Mutating a minibinder against a cyanobacterial SCP domain

The starting design was a 68-residue minibinder that laid a short strand along a strand of its target, an SCP domain-containing protein from Cyanobacteriota. All structures and outcomes described here are unverified predictions from a structural model.

Target sequence: MPHHKLKIIGCLMLILAITGCKEIREQFPELPTFERPEPLPPKPAQSPTAAQIEAAVRQQINQVRQQDGLKALKQNDQLAEVARRYSQQMAEKDFFSHTGADGSNVAQRVEAAQITFQIVGENLYTGTNIPDPVDSAVEGWMNSPGHRENILRPIYAETGIGVWKTGNTYYITQLFLRQ

Starting binder sequence: MIIELALEILKKGDKGVNKEEVQKVLRILARRIRKGEASPEEIEVYKEVREFAKRNGIPFNLFGDEDE

Predicted complex (target, then binder):
């Protein structure tokens, strides 16, 4: 037993998350411990039109879910703020990807907003010169198997939608959550 | 090659607008950029064709890839 512990301690310089490896942690300087960052300030809708688009997307998504016998997703205002920040980031930094400009994925972005969850999903849309971005986004998502799977996934309970417009271009992020 | 089609669109300018060709170029180059496969020339040409589409009222949309 005692020599077993010594061999584990001397085994690797790799930092493994092994329960009870307190001695290994003490040998490596920890990264500076941050106090938890201040919560981000509120992120309201970009404009009354953006708010109308956010609400209309939620309404259409919930209509589709109810027609399929699913419960409507409940509005999560904090999740909508995450979605708005992400749509704004894509617009301002001129990219379109599930990977943020800082390399974050959707789970990391939602966690950074101090929202707890078991499962999170993300559908993205951008449209330029599109007369009806609501119909374009929802119809397009429903015609795409992976996006449709998010919309119709029974275990999701909450949603937040964020819209950001730049020029003639809309960015729409829909986030799905199970806590 | 998709870059040759993109350059032809830009060469014709506003006189020879073909909506379907513009949309095809944008879709293919956007995918290559997202995957990190696009050359610097492809990135610049994508931006030029996108601005061409905007000023010519050509509708264009993208959906995120379904991973995650």
């Amino acid at each position: 037993m005692p020599h077993h512990k010594l061999k584990i301690i001397g085994c690797l310089m790799l930092i493994l998350a092994i329960t009870g490896c307190k001695e290994i942690r003490e040998q490596f300087p920890e990264l500076p411990t941050f106090e938890r960052p201040e919560p981000l300030p509120p992120k309201p809708a970009q404009s009354p039109t953006a708010a109308q688009i956010e609400a209309a997307v939620r309404q259409q998504i919930n209509q589709v879910r109810q027609q399929d016998g699913l419960k409507a997703l409940k509005q999560n205002d904090q999740l909508a703020e995450v979605a708005r920040r992400y749509s704004q980031q894509m617009a301002e930094k001129d990219f379109f990807s599930h990977t943020g400009a800082d390399g974050s994925n959707v789970a990391q972005r939602v966690e950074a907003a101090q929202i707890t969850f078991q499962i999170v999903g993300e559908n993205l849309y951008t449209g330029t010169n599109i007369p009806d971005p609501v119909d374009s986004a929802v119809e397009g998502w429903m015609n795409s198997p992976g996006h449709r799977e998010n919309i119709l996934r029974p275990i999701y309970a909450e949603t937040g939608i964020g819209v950001w417009k730049t020029g003639n271009t809309y960015y729409i992020t829909q986030l799905f959550l199970r806590q | 090659m998709i870059i040759e089609l993109a350059l032809e669109i830009l060469k014709k300018g506003d006189k020879g607008v073909n909506k379907e060709e513009v949309q095809k170029v944008l879709r293919i180059l956007a995918r290559r950029i997202r995957k990190g496969e696009a050359s610097p020339e492809e990135i610049e040409v994508y931006k030029e064709v996108r601005e061409f589409a905007k000023r010519n009222g050509i509708p264009f949309n993208l959906f995120g890839d379904e991973d995650e």

Binder residues Phe60, Leu62 and Gly64 made backbone hydrogen bonds with target Thr128, Thr126 and Leu124, respectively. Binder Phe63 lay against target Tyr125, Ala137, Gly140 and Trp141, while Arg50, on the binder's third helix, formed a salt bridge with target Asp94. Each mutant was built from and compared with the template, the best design up to that point. Mutations always refer to the binder.

The first mutant combined L62I in the strand with F63S in the following loop. Leu62 had touched target Phe96 and Thr126, and Phe63 the patch around Trp141. The predicted call was that binding went down. No reliable pose emerged. Serine probably left the largely nonpolar patch uncovered, although isoleucine's different branching may also have mattered.

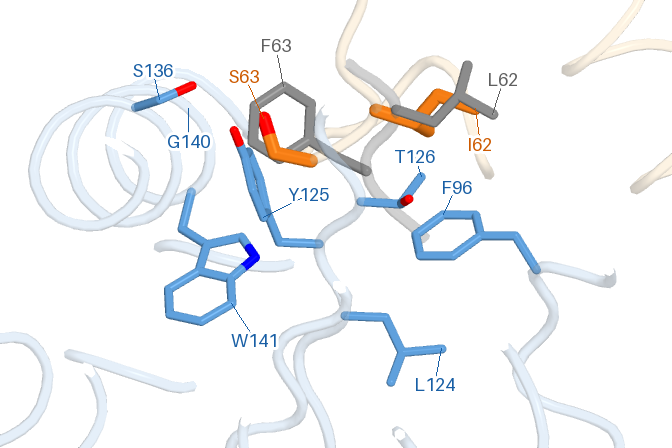
L62I and F63S near target Phe96, Thr126 and Trp141, with old side chains gray, new ones orange and target residues blue. The close-ups each come from a single predicted structure, whose polar contacts are dashed; a bond that most other predictions lack is treated as absent in the text.

F60E and E66G changed strand residue Phe60, paired with target Thr128, and loop residue Glu66, which touched target Gly146. The pair was predicted to underperform the template by far. The model could not place it confidently. Glutamate favors strands less than phenylalanine does, and glycine loosens a loop, so either could have contributed.

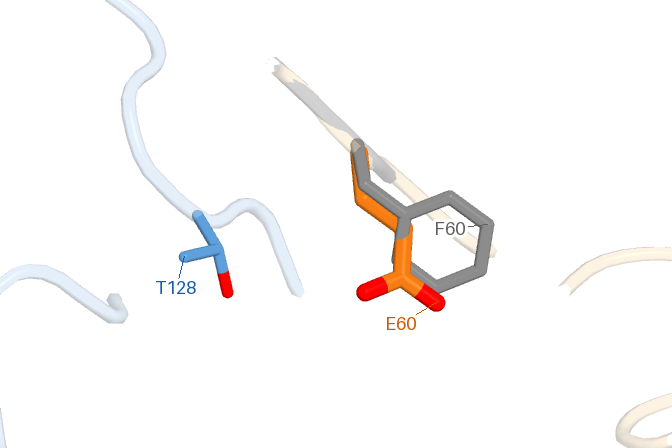
F60E beside target Thr128.

F60Y alone added a hydroxyl to that same strand residue. The predicted interaction became neither stronger nor weaker. Tyrosine kept the backbone bond to target Thr128 and added packing and another hydrogen bond there. An exposed hydrogen bond may gain little, since it replaces bonds to water. The template stayed unchanged.

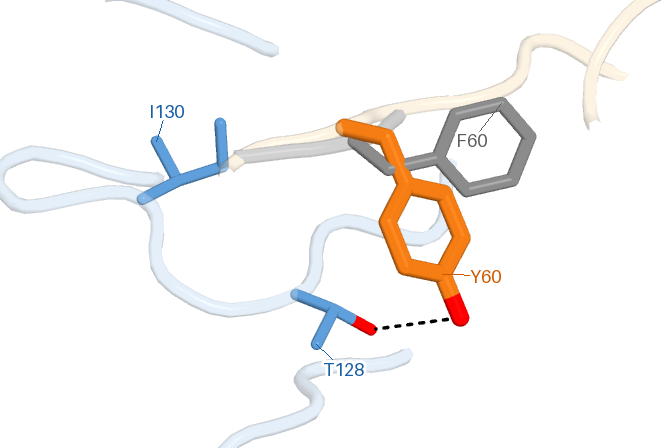
F60Y with target Thr128 and Ile130.

P59H and D65E altered the loops flanking the strand, where Pro59 rested on target Asn129 and the Asp65 backbone bonded to target His98. This mutant was expected to bind worse. Its pose was uncertain, but losing proline's rigidity may have unsettled the entry to the strand.

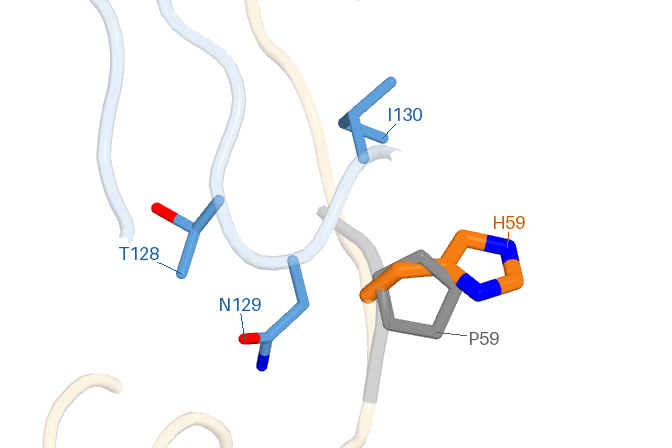
P59H near target Thr128, Asn129 and Ile130.

N61H came with G64A. Strand residue Asn61 had touched target Tyr125 and bonded to Ser136, while the Gly64 backbone bonded to target Leu124 and His147. In the model, the mutant performed better than the template and replaced it. His61 preserved both contacts. Ala64 gave up the Leu124 bond but packed against target Phe96 and Leu124, kept the His147 bond and took over the His98 bond from binder Asp65. Its methyl group plausibly filled a small gap, though histidine may share the credit.

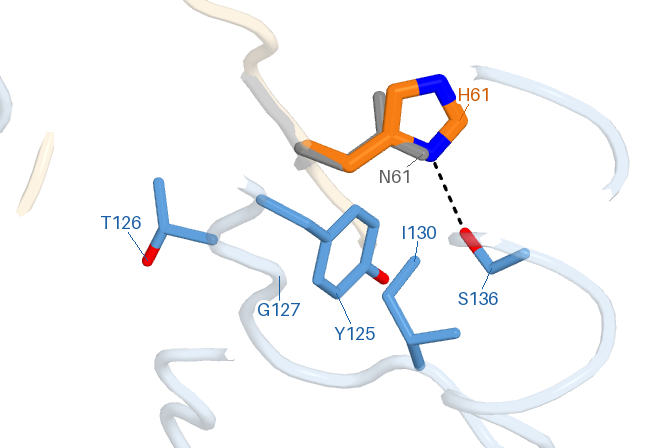
N61H among target Tyr125, Ile130 and Ser136.

P59S and A64D replaced the proline on target Asn129 and the new alanine against target Phe96 and Leu124. The computed call was that binding fell sharply. Ser59 still touched Asn129. Asp64 bonded to target His98, Leu124 and His147 but left Phe96, and binder His61 lost its bond to target Ser136. Burying a carboxylate, or freeing the loop, may have cost more than the polar contacts returned.

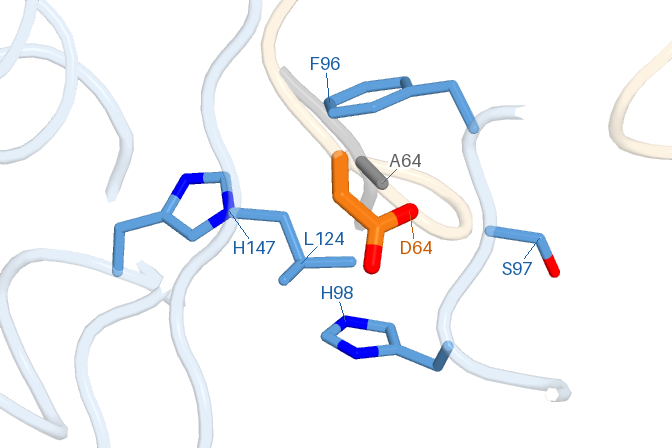
A64D among target Phe96, His98, Leu124 and His147.

K35R changed a second-helix residue with no steady target contact, and F63M changed the ring lying on target Tyr125, Gly140 and Trp141. The pair was predicted to outperform the template, and both were carried forward. Arg35 also stayed clear of the target. Met63 touched Gly140 and Trp141, while binder His61 lost its Ser136 bond. Flexible methionine may have fitted the patch more comfortably, but its effect was not isolated.

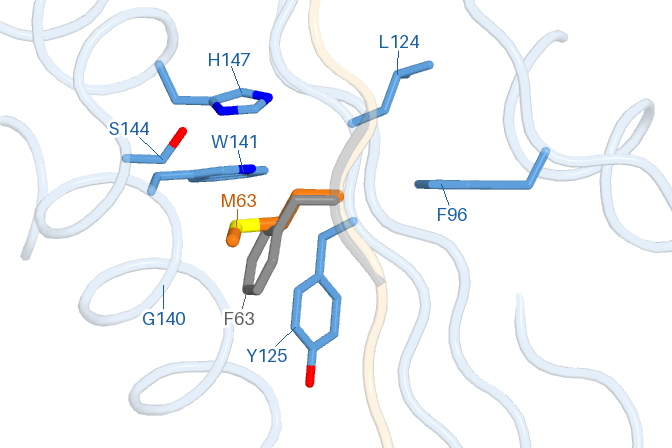
F63M near target Tyr125, Gly140 and Trp141.

R34H and E66K came next. Arg34, on the second helix, lay against target Phe96, and Glu66 by now touched target His98 and bonded to Asn150. The mutations made the predicted interaction weaker. His34 lost steady contact, while Lys66 shifted to target Gly146 and formed a salt bridge with Glu149. That exposed ion pair apparently did not offset what was given up.

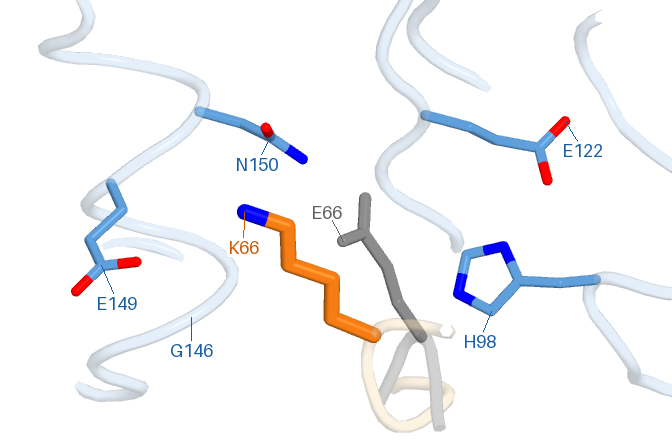
E66K near target His98, Gly146, Glu149 and Asn150.

R50L and M63Y replaced the arginine paired with target Asp94 and the methionine on target Gly140 and Trp141. This mutant was expected to bind far worse. It had no dependable pose. Leucine cannot make the salt bridge, and tyrosine's hydroxyl may have crowded a patch that had accepted phenylalanine.

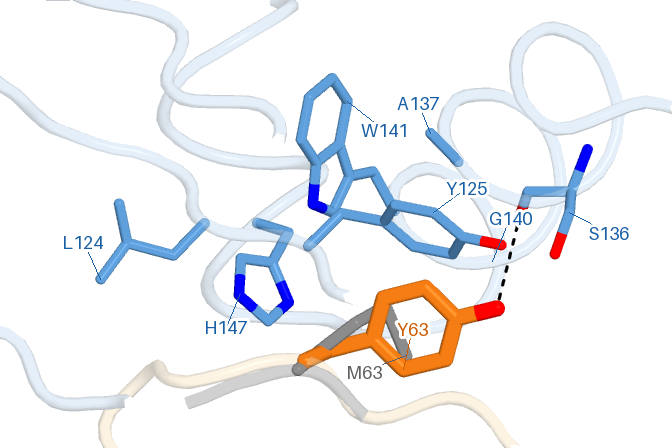
M63Y near target Tyr125, Gly140 and Trp141.

E48K reversed a third-helix charge that had no steady target contact, while L62Q changed the strand residue on target Phe96 and Thr126. The mutant performed better in the model and became the template. Lys48 remained out of contact, Gln62 kept leucine's packing and backbone bond, and binder Ala53 regained a backbone bond to target Asn129. Glutamine may suit a partly exposed site between a ring and a hydroxyl, but the charge change could also have helped.

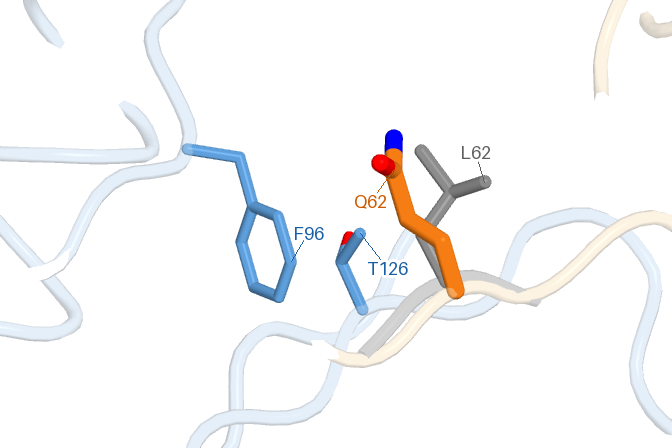
L62Q beside target Phe96 and Thr126.

F52L alone shrank a third-helix residue that made no lasting target contact. The predicted call was that binding went up, so the template acquired Leu52. Leucine made no steady contact either, leaving the gain unexplained by the interface. It may have improved the binder's own packing.

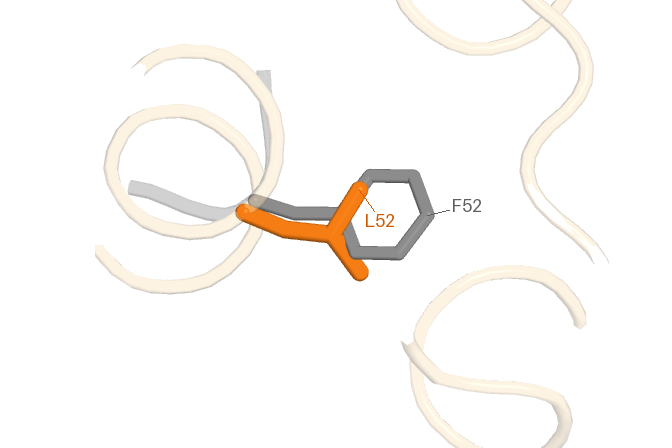
F52L, with no target residue close enough to be drawn.

R34L and G57N changed the arginine on target Phe96 and a loop glycine that grazed target Asn129. The pair was predicted to underperform the template by a wide margin. Leu34 only brushed target Phe96 and Ser97, Asn57 remained marginal, and binder Gln62 stopped packing on target Thr126. Leucine probably lacked arginine's reach, and the turn may have needed glycine's flexibility.

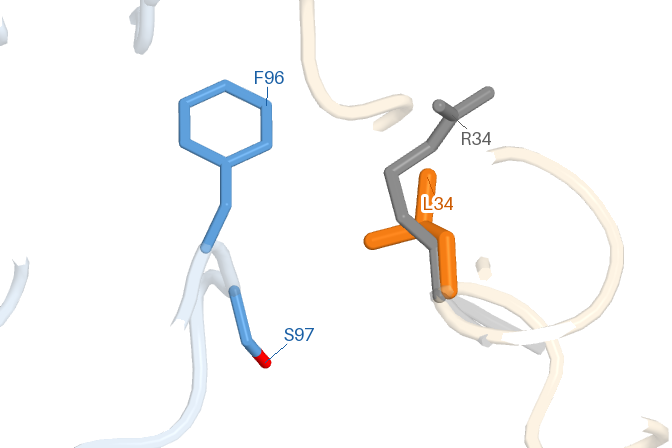
R34L near target Phe96 and Ser97.

R34G removed the same arginine side chain, and H61R replaced the histidine on target Tyr125. The modelled interaction became much weaker. Arg61 kept Tyr125, bonded to the target's Ser136 backbone and formed a salt bridge with Glu139. However, Gly34 made no steady contact, and binder Gln62 again lost its packing on target Thr126. Glycine may also have destabilized the helix, masking any benefit from Arg61.

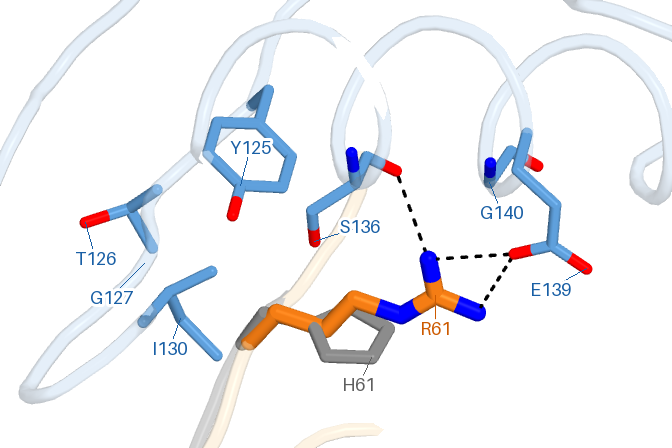
H61R among target Tyr125, Ser136 and Glu139.

Q62L restored leucine at the site on target Phe96 and Thr126, while E66Y replaced the glutamate on target His98. This mutant was expected to bind much worse. Both new residues kept those contacts, which therefore did not explain the drop. The result was consistent with a preference for polar side chains at one or both sites.

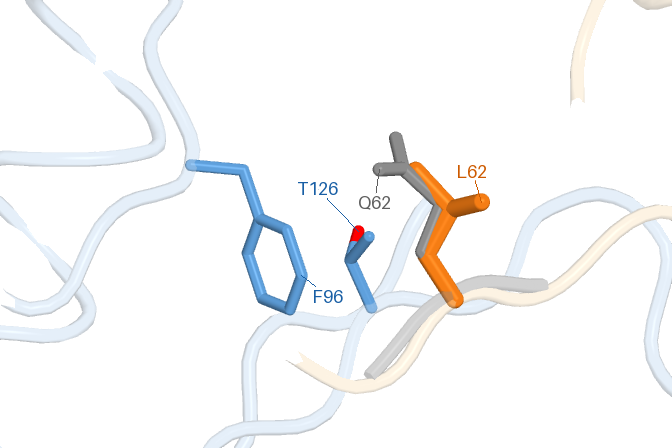
Q62L beside target Phe96 and Thr126.

A53Q and K54F changed neighboring third-helix residues whose backbones bonded to target Asn129, with Lys54 also touching Thr128. The mutant performed far worse than the template in the model. Phe54 packed on target Thr128 and Asn168, but both Asn129 bonds vanished. Binder Arg50 traded target Asp94 for Thr128, and binder Pro59 left Asn129. The added bulk probably displaced the end of the helix.

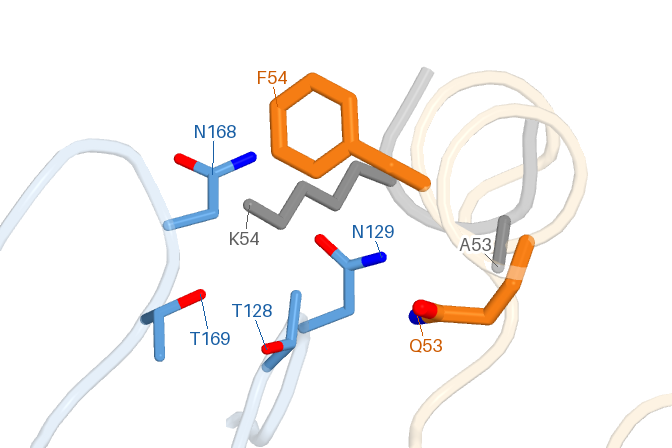
A53Q and K54F near target Thr128, Asn129 and Asn168.

F60I and D65N replaced the strand residue paired with target Thr128 and an aspartate that only skimmed target His98, Ser144 and His147. The computed call was that binding dropped steeply. Yet Ile60 kept the backbone bond and packed on Thr128, and Asn65 bonded to Ser144 and His147. These gains did not account for the outcome, so losing the ring or the negative charge may have mattered.

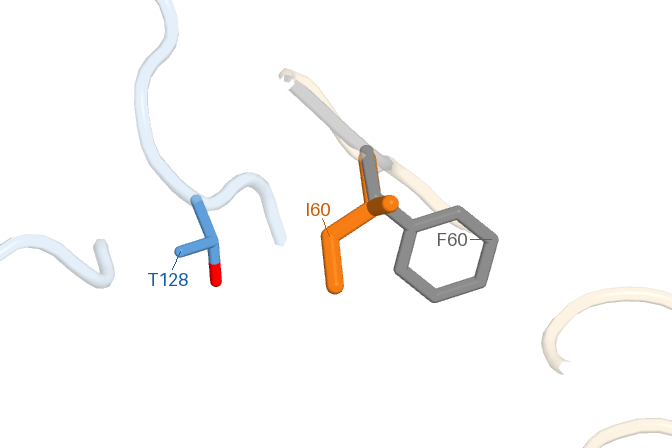
F60I beside target Thr128.

Q62R and D65E lengthened the glutamine on target Phe96 and Thr126 and that same lightly touching aspartate. The pair was predicted to fall far short of the template. Arg62 retained glutamine's contacts, Glu65 had no steady ones, and binder Arg34 lost target Phe96. Two arginines may have competed for that ring, although D65E had also appeared in an earlier weakened mutant.

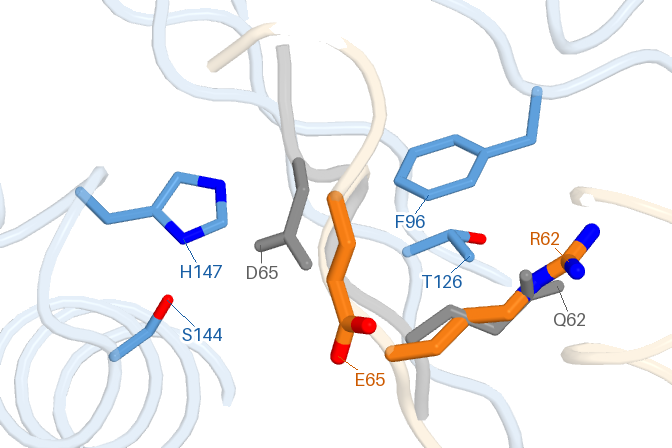
Q62R and D65E near target Phe96, Thr126, Ser144 and His147.

The best design overall was the template produced by F52L, carrying K35R, E48K, F52L, N61H, L62Q, F63M and G64A. It had a confidently modelled interface and was predicted to bind far better than the starting design.

Final binder sequence: MIIELALEILKKGDKGVNKEEVQKVLRILARRIRRGEASPEEIEVYKKVRELAKRNGIPFHQMADEDE

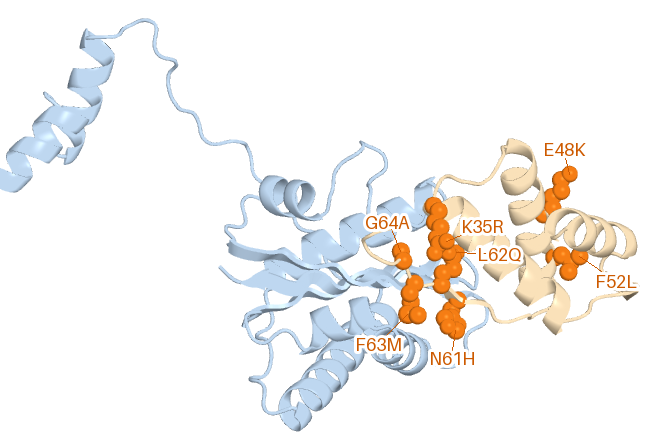
The final complex, with the target pale blue, the binder pale orange and side chains that differ from the start as orange spheres.

For this target, the predictions favored a binder strand paired with Thr126 and Thr128, supported by backbone bonds to Asn129, His98 and His147. Along that binder segment, they favored proline at 59, an aromatic ring at 60, histidine at 61 against target Tyr125, glutamine at 62 against Phe96 and Thr126, flexible nonpolar methionine at 63 on Gly140 and Trp141, and small alanine at 64. They also favored keeping binder Arg34 on target Phe96, Arg50 paired with Asp94, and the acidic residues at 65 and 66. Leucine at 52 helped without any steady target contact.

The predictions argued against added bulk at 53 and 54, a charge at 64, serine or tyrosine at 63, and shorter side chains at 34. Most of these preferences came from paired mutations and remain tentative for any single position. New hydrogen bonds and salt bridges often came without a predicted gain, so extra contacts alone were a poor guide.